The starting design is an antibody Fv set against a lysine-rich stretch of strands and loops on PHLOEM PROTEIN 2-LIKE A9-like, a protein from malvids.

Target sequence, possibly a single domain: MKQNRRQWNGTRSNDPVELVQVCWLEVTGSVEVKHGKKYQIGFKISLKADAFGWGGCPVFMMAKLGKKGKYTSRKMKPLDHLGKEAAEIPDEKVEILVPEQGENQLYFGLYEVWNGKWKGGLLIHHAFIREVK

Starting design: VH: QVQLVQSGAELKKPGASVKLSCKASGYTSTSNFISWVKQATGQGLEWIGEILPGDGYTYYNEKFKGRATLTADKSTSTAYMELRSLRSEDSAVYFCARFDDEDLAYIWGTGTTVTVSS VL: DIQMTQSPSSLSASVGDRVTITCKASDHLNIFFAWYQQKPGQAPRLLISGDDDLATGVPSRFSGSGTGKDYTLTISSLQPEDFATYYCQQFSPSYETFGGGTKVEIK

Predicted complex (target, then binder):
């Protein structure tokens, strides 16, 4: 079984990362965020014209504060509705409220680690963590 | 807190169809999956399928594919399950359940009893 | 498909007993696992999400543990209101399955 695991530590890049052929999707990252603030979390992604295997595979986005924190998640429909134009997912953004004190290291990821079906042609342009109001 | 209120009990004859409703009360998003689950009397829980109300994405347990149809009405926050060609073994309580982002689990509706008898 | 094998199918215990229920998955699960309690005529009630996250309002005598394929629900001191059927659930993205249930009867 071929696995592709990526960690994203908030580094910005203009070049998307391609998942050429994988049976598991696991793209993770972490970033320090400000206490008392609310953030939207997501990914900007696209599918190449020859992308395959993403149908029938719902995907989870997950996030937590601190390594031992409780997860917040979003189950999303399969990614095969996406095209070559980069789009943000999820459509309704996941938000995390950072407490006034305590853990402020945000861990996040995009997962499909259960289906085992070969998938390919996914481009990950970047993750985003945006402060809101 | 979100509550899922399901339609009332149904009495049907074999060969008929039934359409059950599941209305979310309180705030809900169209970006959370709704699952449907069958529980025959004295039996365990059997997953029927799921729908994402925002765009109508559905996925079915093969046992129910072709007989069950899941739909949703975004404007009324209501999900529906239609079950066709009813048989006596379809007599059960049918639950809807909504995925909860914070608990990583499902919040269950009140259940609808369907009785199929001649 | 991930199959969930839950055991025992039923048990009898006295008030105050420690009760342990197990659920074994046919493949590795991450945190997409839950335990539910169901009393007759009611919808299932969430007890534990993931391997050890106790739901709001659930008494602390309930606890969960497990990793990978093997999950355990423990009731540390059984109470009369704990008479119910207990189910495990996995909800990996493509297909949801439940354990067969464990009926807990008070002696």
């Amino acid at each position: 079984m071929k696995q592709n695991r990526r960690q994203w530590n908030g580094t910005r890049s203009n070049d998307p990362v391609e998942l050429v052929q994988v049976c598991w999707l696991e793209v993770t990252g972490s970033v320090e965020v400000k206490h008392g603030k609310k953030y939207q979390i997501g990914f900007k992604i696209s599918l190449k014209a020859d992308a395959f295997g993403w149908g029938g595979c719902p995907v989870f986005m997950m996030a937590k504060l601190g390594k031992k924190g409780k997860y917040t998640s979003r189950k999303m429909k399969p990614l095969d509705h996406l095209g070559k134009e980069a789009a943000e997912i999820p459509d309704e953004k996941v938000e995390i409220l950072v407490p006034e004190q305590g853990e402020n290291q945000l861990y996040f990821g995009l997962y499909e680690v259960w289906n085992g079906k070969w998938k390919g042609g996914l481009l990950i342009h970047h993750a985003f963590i945006r402060e809101v109001k | 807190q979100v509550q899922l209120v399901q339609s009332g009990a149904e009495l049907k004859k074999p060969g008929a169809s039934v359409k059950l409703s599941c209305k979310a009360s309180g705030y809900t998003s169209t970006s959370n999956f709704i699952s449907w689950v069958k529980q025959a009397t004295g039996q365990g829980l059997e997953w029927i399928g799921e729908i994402l109300p925002g765009d109508g994405y559905t996925y079915y347990n093969e046992k129910f594919k072709g007989r069950a149809t899941l739909t949703a009405d975004k404007s009324t926050s209501t999900a529906y399950m239609e079950l066709r060609s009813l048989r006596s073994e379809d007599s059960a309580v049918y639950f809807c359940a909504r995925f909860d982002d914070e608990d990583l689990a499902y919040i269950w509706g009140t259940g609808t009893t369907v009785t199929v008898s001649s | 498909d991930i199959q969930m094998t839950q055991s025992p199918s039923s048990l009898s215990a006295s008030v105050g007993d420690r009760v342990t229920i197990t659920c074994k998955a046919s493949d590795h699960l991450n945190i997409f696992f839950a335990w539910y309690q169901q009393k007759p005529g009611q919808a299932p009630r969430l007890l534990i999400s993931g391997d050890d996250d106790l739901a709001t309002g659930v008494p602390s005598r309930f606890s969960g543990s497990g990793t990978g394929k093997d999950y355990t629900l423990t009731i540390s001191s059984l109470q009369p209101e704990d008479f119910a059927t207990y189910y495990c659930q996995q909800f990996s993205p493509s297909y949801e399955t439940f354990g067969g249930g464990t009926k807990v009867e008070i002696k």

Numbering runs sequentially along each chain. The heavy-chain loops meet target Lys70, Ser73 through Pro78, and Glu92, while the light-chain loops cover a hydrophobic patch around target Phe60, Met62 and Trp114. All structures here are computed models, and the binding outcomes are predictions drawn from them, not measurements. Each mutant is compared with the reference, the best design so far.

## Mutant 1: CDR-H1 and CDR-L3

Q: Heavy-chain Phe33 rests on target Lys75, Met76 and Lys77, while heavy-chain Tyr27 grazes target Glu92 and light-chain Glu96 grazes target Lys75. What comes of Phe33 to Leu, Tyr27 to Gly and Glu96 to Tyr?

A: The combination is predicted to be severely damaging. No reliable pose emerges, so contacts cannot tell us which mutation is responsible.

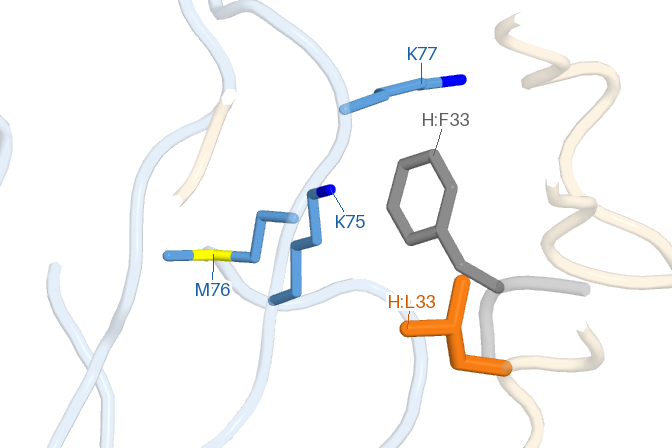
Heavy-chain Phe33 to Leu beside target Lys75, Met76 and Lys77, with the old side chain gray, the new one orange and the target blue. Dashes in these pictures mark polar contacts in a single prediction; the text counts only contacts that most of the models share.

## Mutant 2: Heavy-chain 50

Q: Heavy-chain Glu50 forms a salt bridge with target Lys75. How does Glu50 to Trp fare?

A: By the model, it is far less likely to bind, with no convincing placement. A bulky, neutral ring probably crowds the site while depriving the lysine of a charge partner.

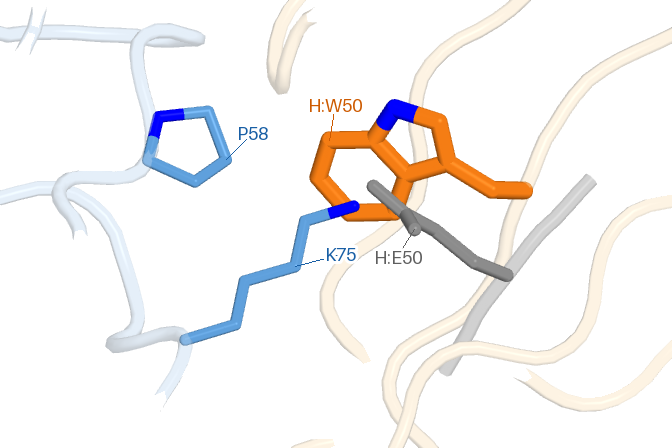
Heavy-chain Glu50 to Trp near target Pro58 and Lys75.

## Mutant 3: Three rings

Q: Heavy-chain Phe33 lies along target Lys75 to Lys77, heavy-chain Tyr57 against target Lys77 and Pro78, and light-chain Pro93 against target Pro58, Phe60 and Trp114. What about Phe33 to Trp, Tyr57 to Val and Pro93 to Gly?

A: This set is predicted to be damaging. The tryptophan hydrogen-bonds to the backbone of target Lys75 but gives up Met76, and the valine hardly reaches Lys77. Thinner packing may explain the drop.

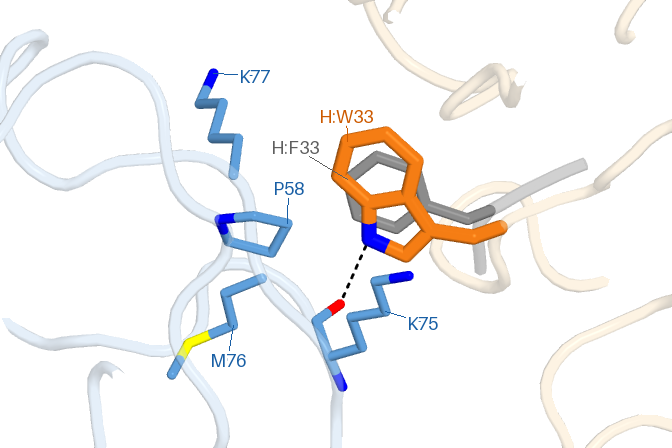
Heavy-chain Phe33 to Trp with target Pro58, Lys75, Met76 and Lys77.

## Mutant 4: Light-chain 93

Q: What does light-chain Pro93 to Gly do alone, removing the ring that meets target Pro58, Phe60 and Trp114?

A: It is predicted to be advantageous and becomes the reference. Packing on target Trp114 recedes, but light-chain Phe91 reaches target Phe60 and light-chain Ser94 hydrogen-bonds to the backbone of target Gly56. Glycine may let the loop resettle. This also implicates the heavy-chain pair in mutant 3.

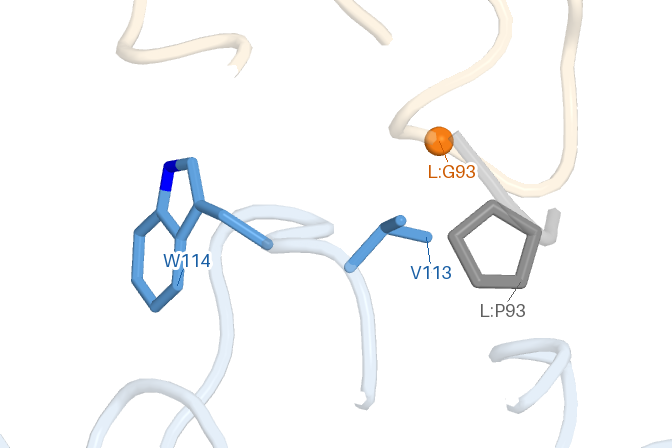
Light-chain Pro93 to Gly near target Val113 and Trp114, with the old binder laid onto the new pose.

## Mutant 5: CDR-H3 and CDR-L1

Q: Heavy-chain Phe99 contacts target Phe60 and Lys75, and light-chain Asn30 brushes target Glu26. What follows from Phe99 to Tyr with Asn30 to Leu?

A: The pair is predicted to be tolerated, leaving the reference unchanged. The tyrosine adds a hydrogen bond to target Ser73, and the leucine meets target Met62, Tyr111 and Trp114. Losses elsewhere, including light-chain Phe91 against target Phe60, may offset these gains.

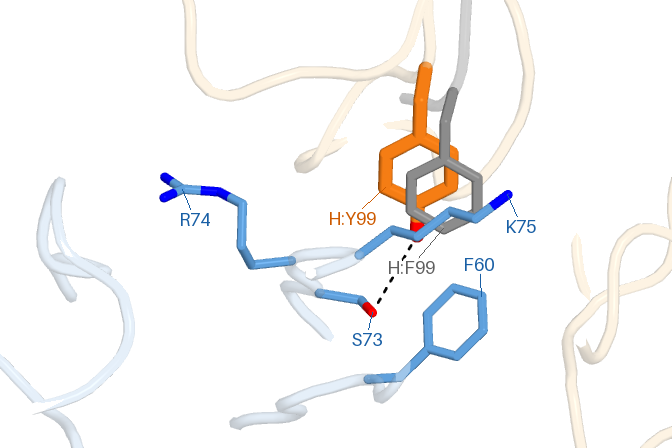
Heavy-chain Phe99 to Tyr among target Phe60, Ser73, Arg74 and Lys75.

## Mutant 6: Both CDR3 loops

Q: Heavy-chain Phe99 and light-chain Phe91 both touch target Phe60. The former also meets target Lys75, which heavy-chain Tyr106 skims. What about Phe99 to Gly, Phe91 to Lys and Tyr106 to Lys?

A: Binding becomes far less likely, by the model, and no dependable pose remains. Stripping aromatic packing and adding positive charge near a basic surface are both plausible causes.

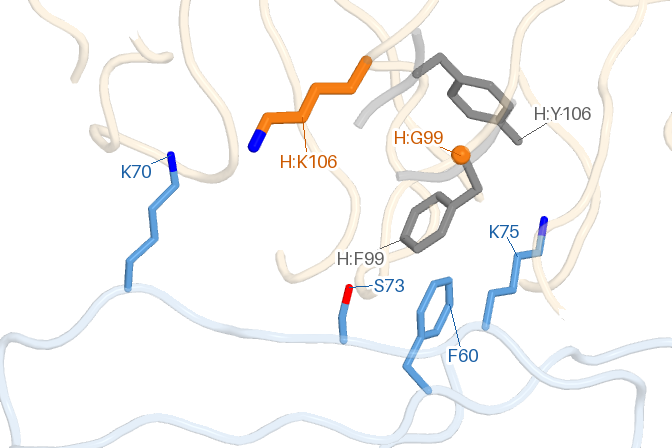
Heavy-chain Phe99 to Gly and Tyr106 to Lys, laid onto the earlier pose, with target Phe60, Lys70, Ser73 and Lys75.

## Mutant 7: Heavy-chain 104, light-chain 30

Q: Heavy-chain Leu104 sits on target Phe60 and Met62, while light-chain Asn30 just reaches target Glu26. How do Leu104 to Phe and Asn30 to Gly fare?

A: The model makes this mutant more likely to bind, and both mutations carry forward. The phenylalanine spans target Phe60, Met62 and Ser73, the glycine makes no lasting contact, and heavy-chain Glu102 gains a hydrogen bond to target Thr72. A broad ring may suit these strands, though neither mutation is tested alone.

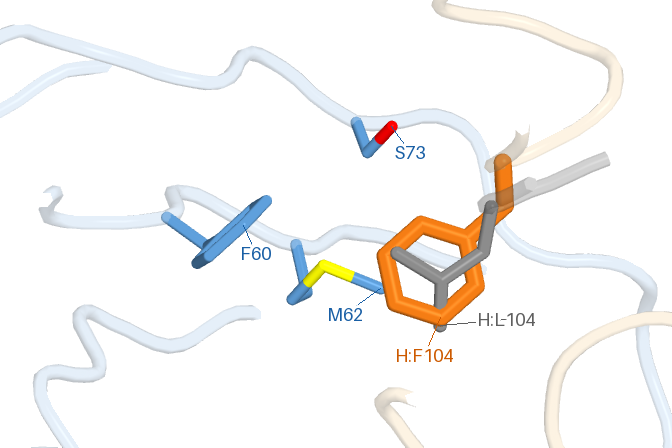
Heavy-chain Leu104 to Phe against target Phe60, Met62 and Ser73.

## Mutant 8: Two CDR-H3 acids

Q: Heavy-chain Asp101 pairs backbones with target Ser73 and forms a salt bridge with target Arg74. Heavy-chain Glu102 hydrogen-bonds to target Thr72. What do Asp101 to Asn and Glu102 to Gln do?

A: Together they are predicted to be damaging. The backbone pairing survives, but the Arg74 bridge and Thr72 bond disappear. A salt bridge gained between heavy-chain Asp103 and target Lys70 apparently does not compensate.

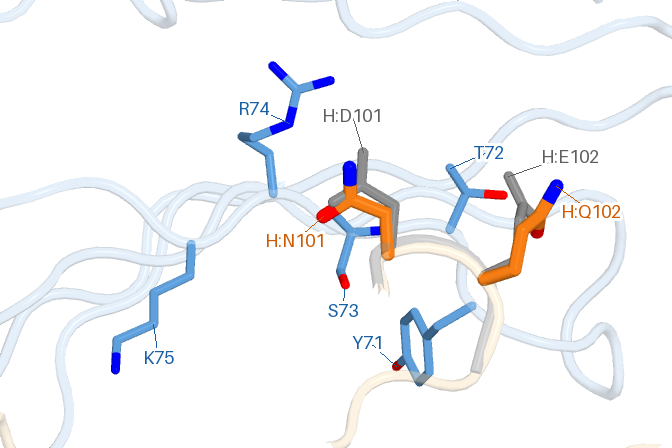
Heavy-chain Asp101 to Asn and Glu102 to Gln along target Tyr71 through Lys75.

## Mutant 9: Three loops

Q: Heavy-chain Glu102 bonds to target Thr72, light-chain Ile31 leans on target Tyr71, and light-chain Ser92 skims target Pro58, Val113 and Trp114. What about Glu102 to Gln, Ile31 to Pro and Ser92 to Gly?

A: The trio is predicted to be advantageous and joins the reference. The new residues touch only lightly, so the benefit may be indirect. Light-chain Asp51 gains a salt bridge with target Lys64, heavy-chain Phe99 reaches target Ser73, and heavy-chain Phe104 trades target Phe60 for Tyr71. Since the glutamine is accommodated here, heavy-chain Asp101 to Asn is the likelier problem in mutant 8.

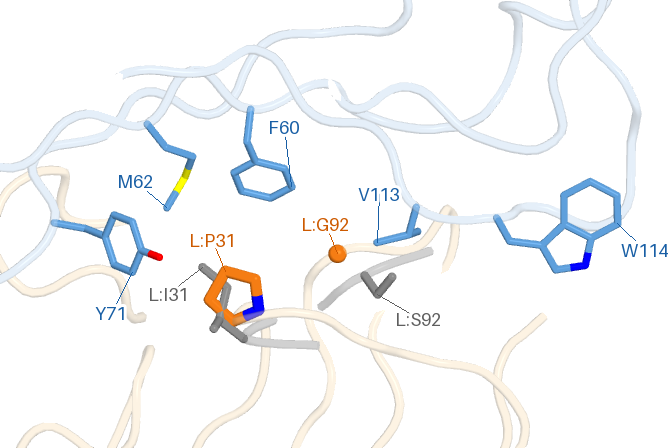
Light-chain Ser92 to Gly and Ile31 to Pro with target Phe60, Met62, Tyr71, Val113 and Trp114.

## Mutant 10: Heavy-chain 59

Q: Heavy-chain Tyr59 rests against target Gly56. What is the effect of Tyr59 to Phe?

A: It is predicted to be tolerated but is not kept. The contact lightens without an evident cost, suggesting that the hydroxyl contributes little.

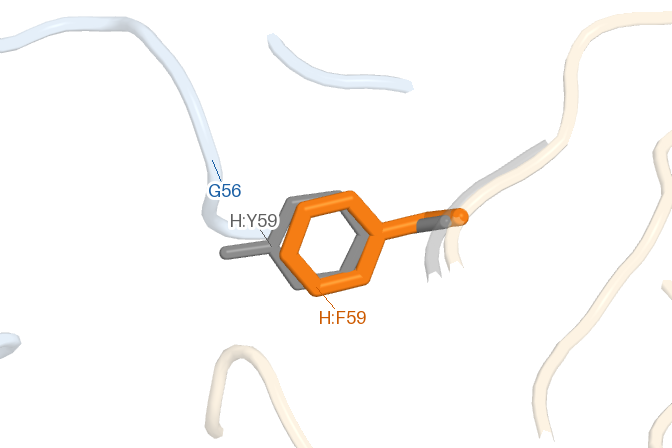
Heavy-chain Tyr59 to Phe beside target Gly56.

## Mutant 11: Two asparagines

Q: Heavy-chain Ser31 hydrogen-bonds to target Glu92, and heavy-chain Asp101 pairs with target Ser73 and Arg74. What happens with Ser31 to Asn and Asp101 to Asn?

A: This mutant is less likely to bind, by the model. Both the Glu92 bond and the Arg74 salt bridge vanish. The echo of mutant 8 suggests that the acid matters, though either loss could contribute.

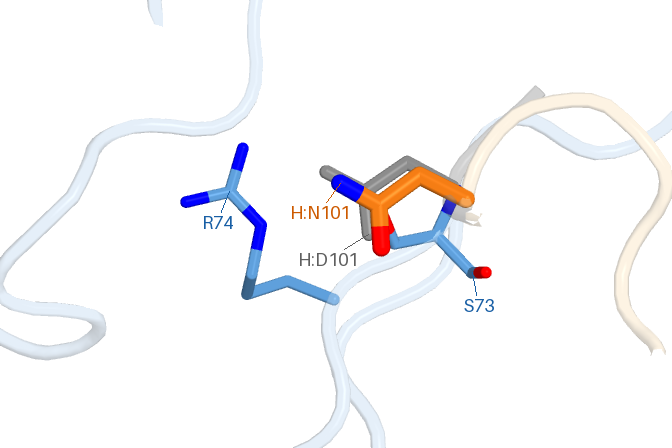
Heavy-chain Asp101 to Asn beside target Ser73 and Arg74.

## Mutant 12: Light-chain 53

Q: Light-chain Asp53 lies against target Lys70. How does Asp53 to Asn fare?

A: The model finds it about as likely to bind, and the reference stands. The asparagine only brushes target Lys68, Gly69 and Lys70. The aspartate has no salt bridge to lose, which may explain why its charge seems dispensable.

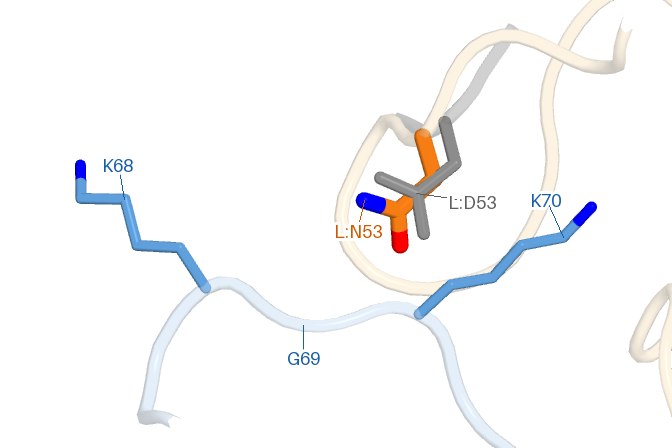
Light-chain Asp53 to Asn near target Lys68, Gly69 and Lys70.

## Mutant 13: Position 53 in both chains

Q: Heavy-chain Pro53 has no persistent target contact. What if Pro53 to Ile accompanies light-chain Asp53 to Asn, next to target Lys70?

A: The pair is predicted to be damaging. The asparagine bonds to the backbone of target Lys68, but heavy-chain Ser29 and Ser31 lose their hydrogen bonds to target Glu92. As the light-chain mutation is tolerated alone, suspicion falls on replacing the proline, which may support the neighboring loop.

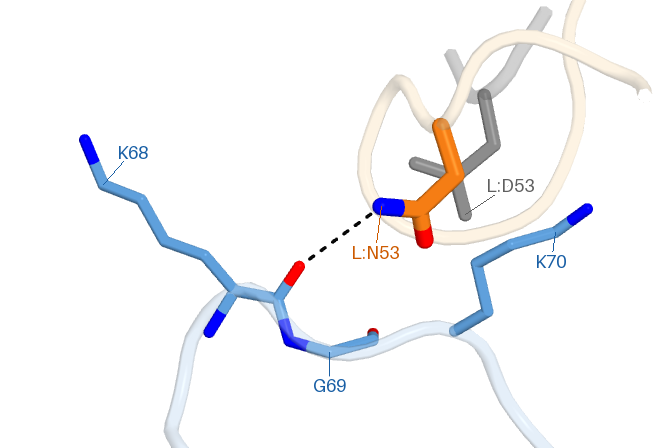
Light-chain Asp53 to Asn with target Lys68, Gly69 and Lys70.

## Mutant 14: Both CDR1 loops

Q: Heavy-chain Ser31 bonds to target Glu92, and light-chain Phe32 covers target Phe60, Met62, Tyr111 and Val113. What about Ser31 to Glu with Phe32 to Tyr?

A: Binding is less likely, by the model. The glutamate loses the hydrogen bond and sits near the like charge of target Asp91, while the tyrosine gives up target Tyr111 and Val113. Repulsion and reduced packing could each play a part.

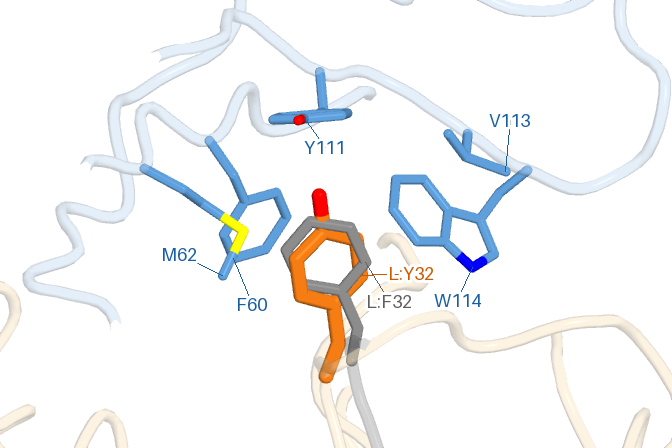
Light-chain Phe32 to Tyr among target Phe60, Met62, Tyr111, Val113 and Trp114.

## Mutant 15: Two phenylalanines and a glycine

Q: Heavy-chain Phe33 lines target Lys75 to Lys77, heavy-chain Phe104 covers target Met62, Tyr71 and Ser73, and light-chain Gly92 grazes the patch around target Phe60. What do Phe33 to Glu, Phe104 to His and Gly92 to Met do?

A: They are predicted to be strongly damaging. The pose shifts, and the hydrogen bonds to target Glu92 break. The glutamate scarcely meets target Lys75, the histidine bonds to target Ser73 but leaves Met62, and the methionine settles on target Val113 and Trp114. Lost hydrophobic packing is a plausible cause, though no mutation is isolated.

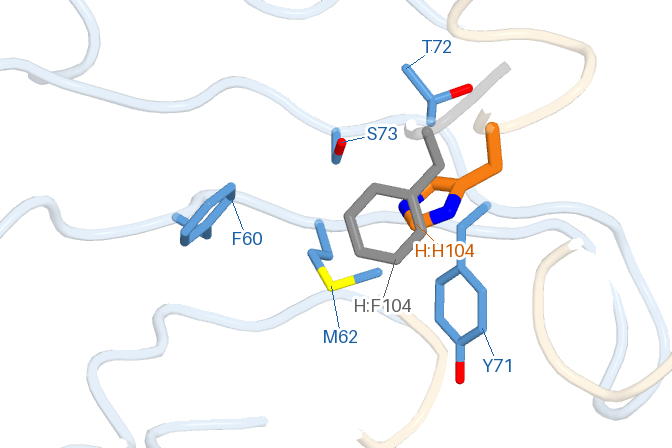
Heavy-chain Phe104 to His with target Phe60, Met62, Tyr71, Thr72 and Ser73.

## What the target wants

The best design is mutant 9, which has a confidently modeled interface and is predicted to be far more likely to bind than the start. It carries heavy-chain Glu102 to Gln and Leu104 to Phe, plus light-chain Asn30 to Gly, Ile31 to Pro, Ser92 to Gly and Pro93 to Gly.

Final design: VH: QVQLVQSGAELKKPGASVKLSCKASGYTSTSNFISWVKQATGQGLEWIGEILPGDGYTYYNEKFKGRATLTADKSTSTAYMELRSLRSEDSAVYFCARFDDQDFAYIWGTGTTVTVSS VL: DIQMTQSPSSLSASVGDRVTITCKASDHLGPFFAWYQQKPGQAPRLLISGDDDLATGVPSRFSGSGTGKDYTLTISSLQPEDFATYYCQQFGGSYETFGGGTKVEIK

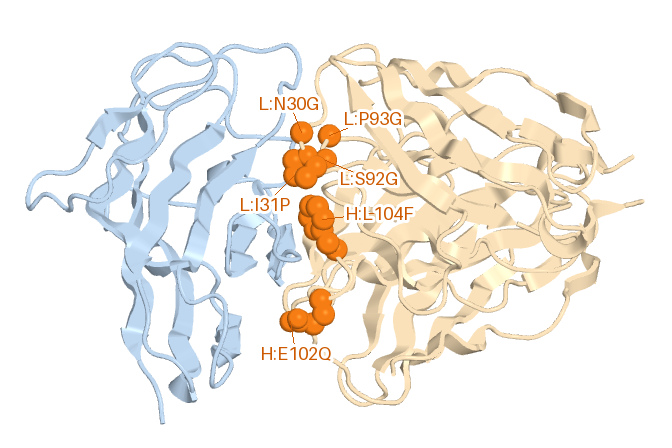
The final complex, with the target pale blue, the binder pale orange and side chains that differ from the start as orange spheres.

The predictions favor acids placed to form salt bridges: heavy-chain Glu50 and light-chain Glu96 at target Lys75, heavy-chain Asp55 at target Lys77, heavy-chain Asp101 at target Arg74, and light-chain Asp51 at target Lys64. Of these, only heavy-chain Glu50 is tested alone.

Aromatic rings supply much of the modeled packing. Heavy-chain Phe33 and Tyr57 line target Lys75 through Pro78, while heavy-chain Phe99 and Phe104 and light-chain Phe32 and Phe91 cover the strands around target Phe60 and Met62. The predictions also favor glycine at light-chain 93, and small hydrogen-bond donors at heavy-chain 29 and 31 facing target Glu92.

They argue against a bulky neutral residue at heavy-chain 50 and, less directly, against neutralizing heavy-chain Asp101, replacing heavy-chain Pro53, placing an acid beside target Asp91, or exchanging the central rings for small or charged side chains.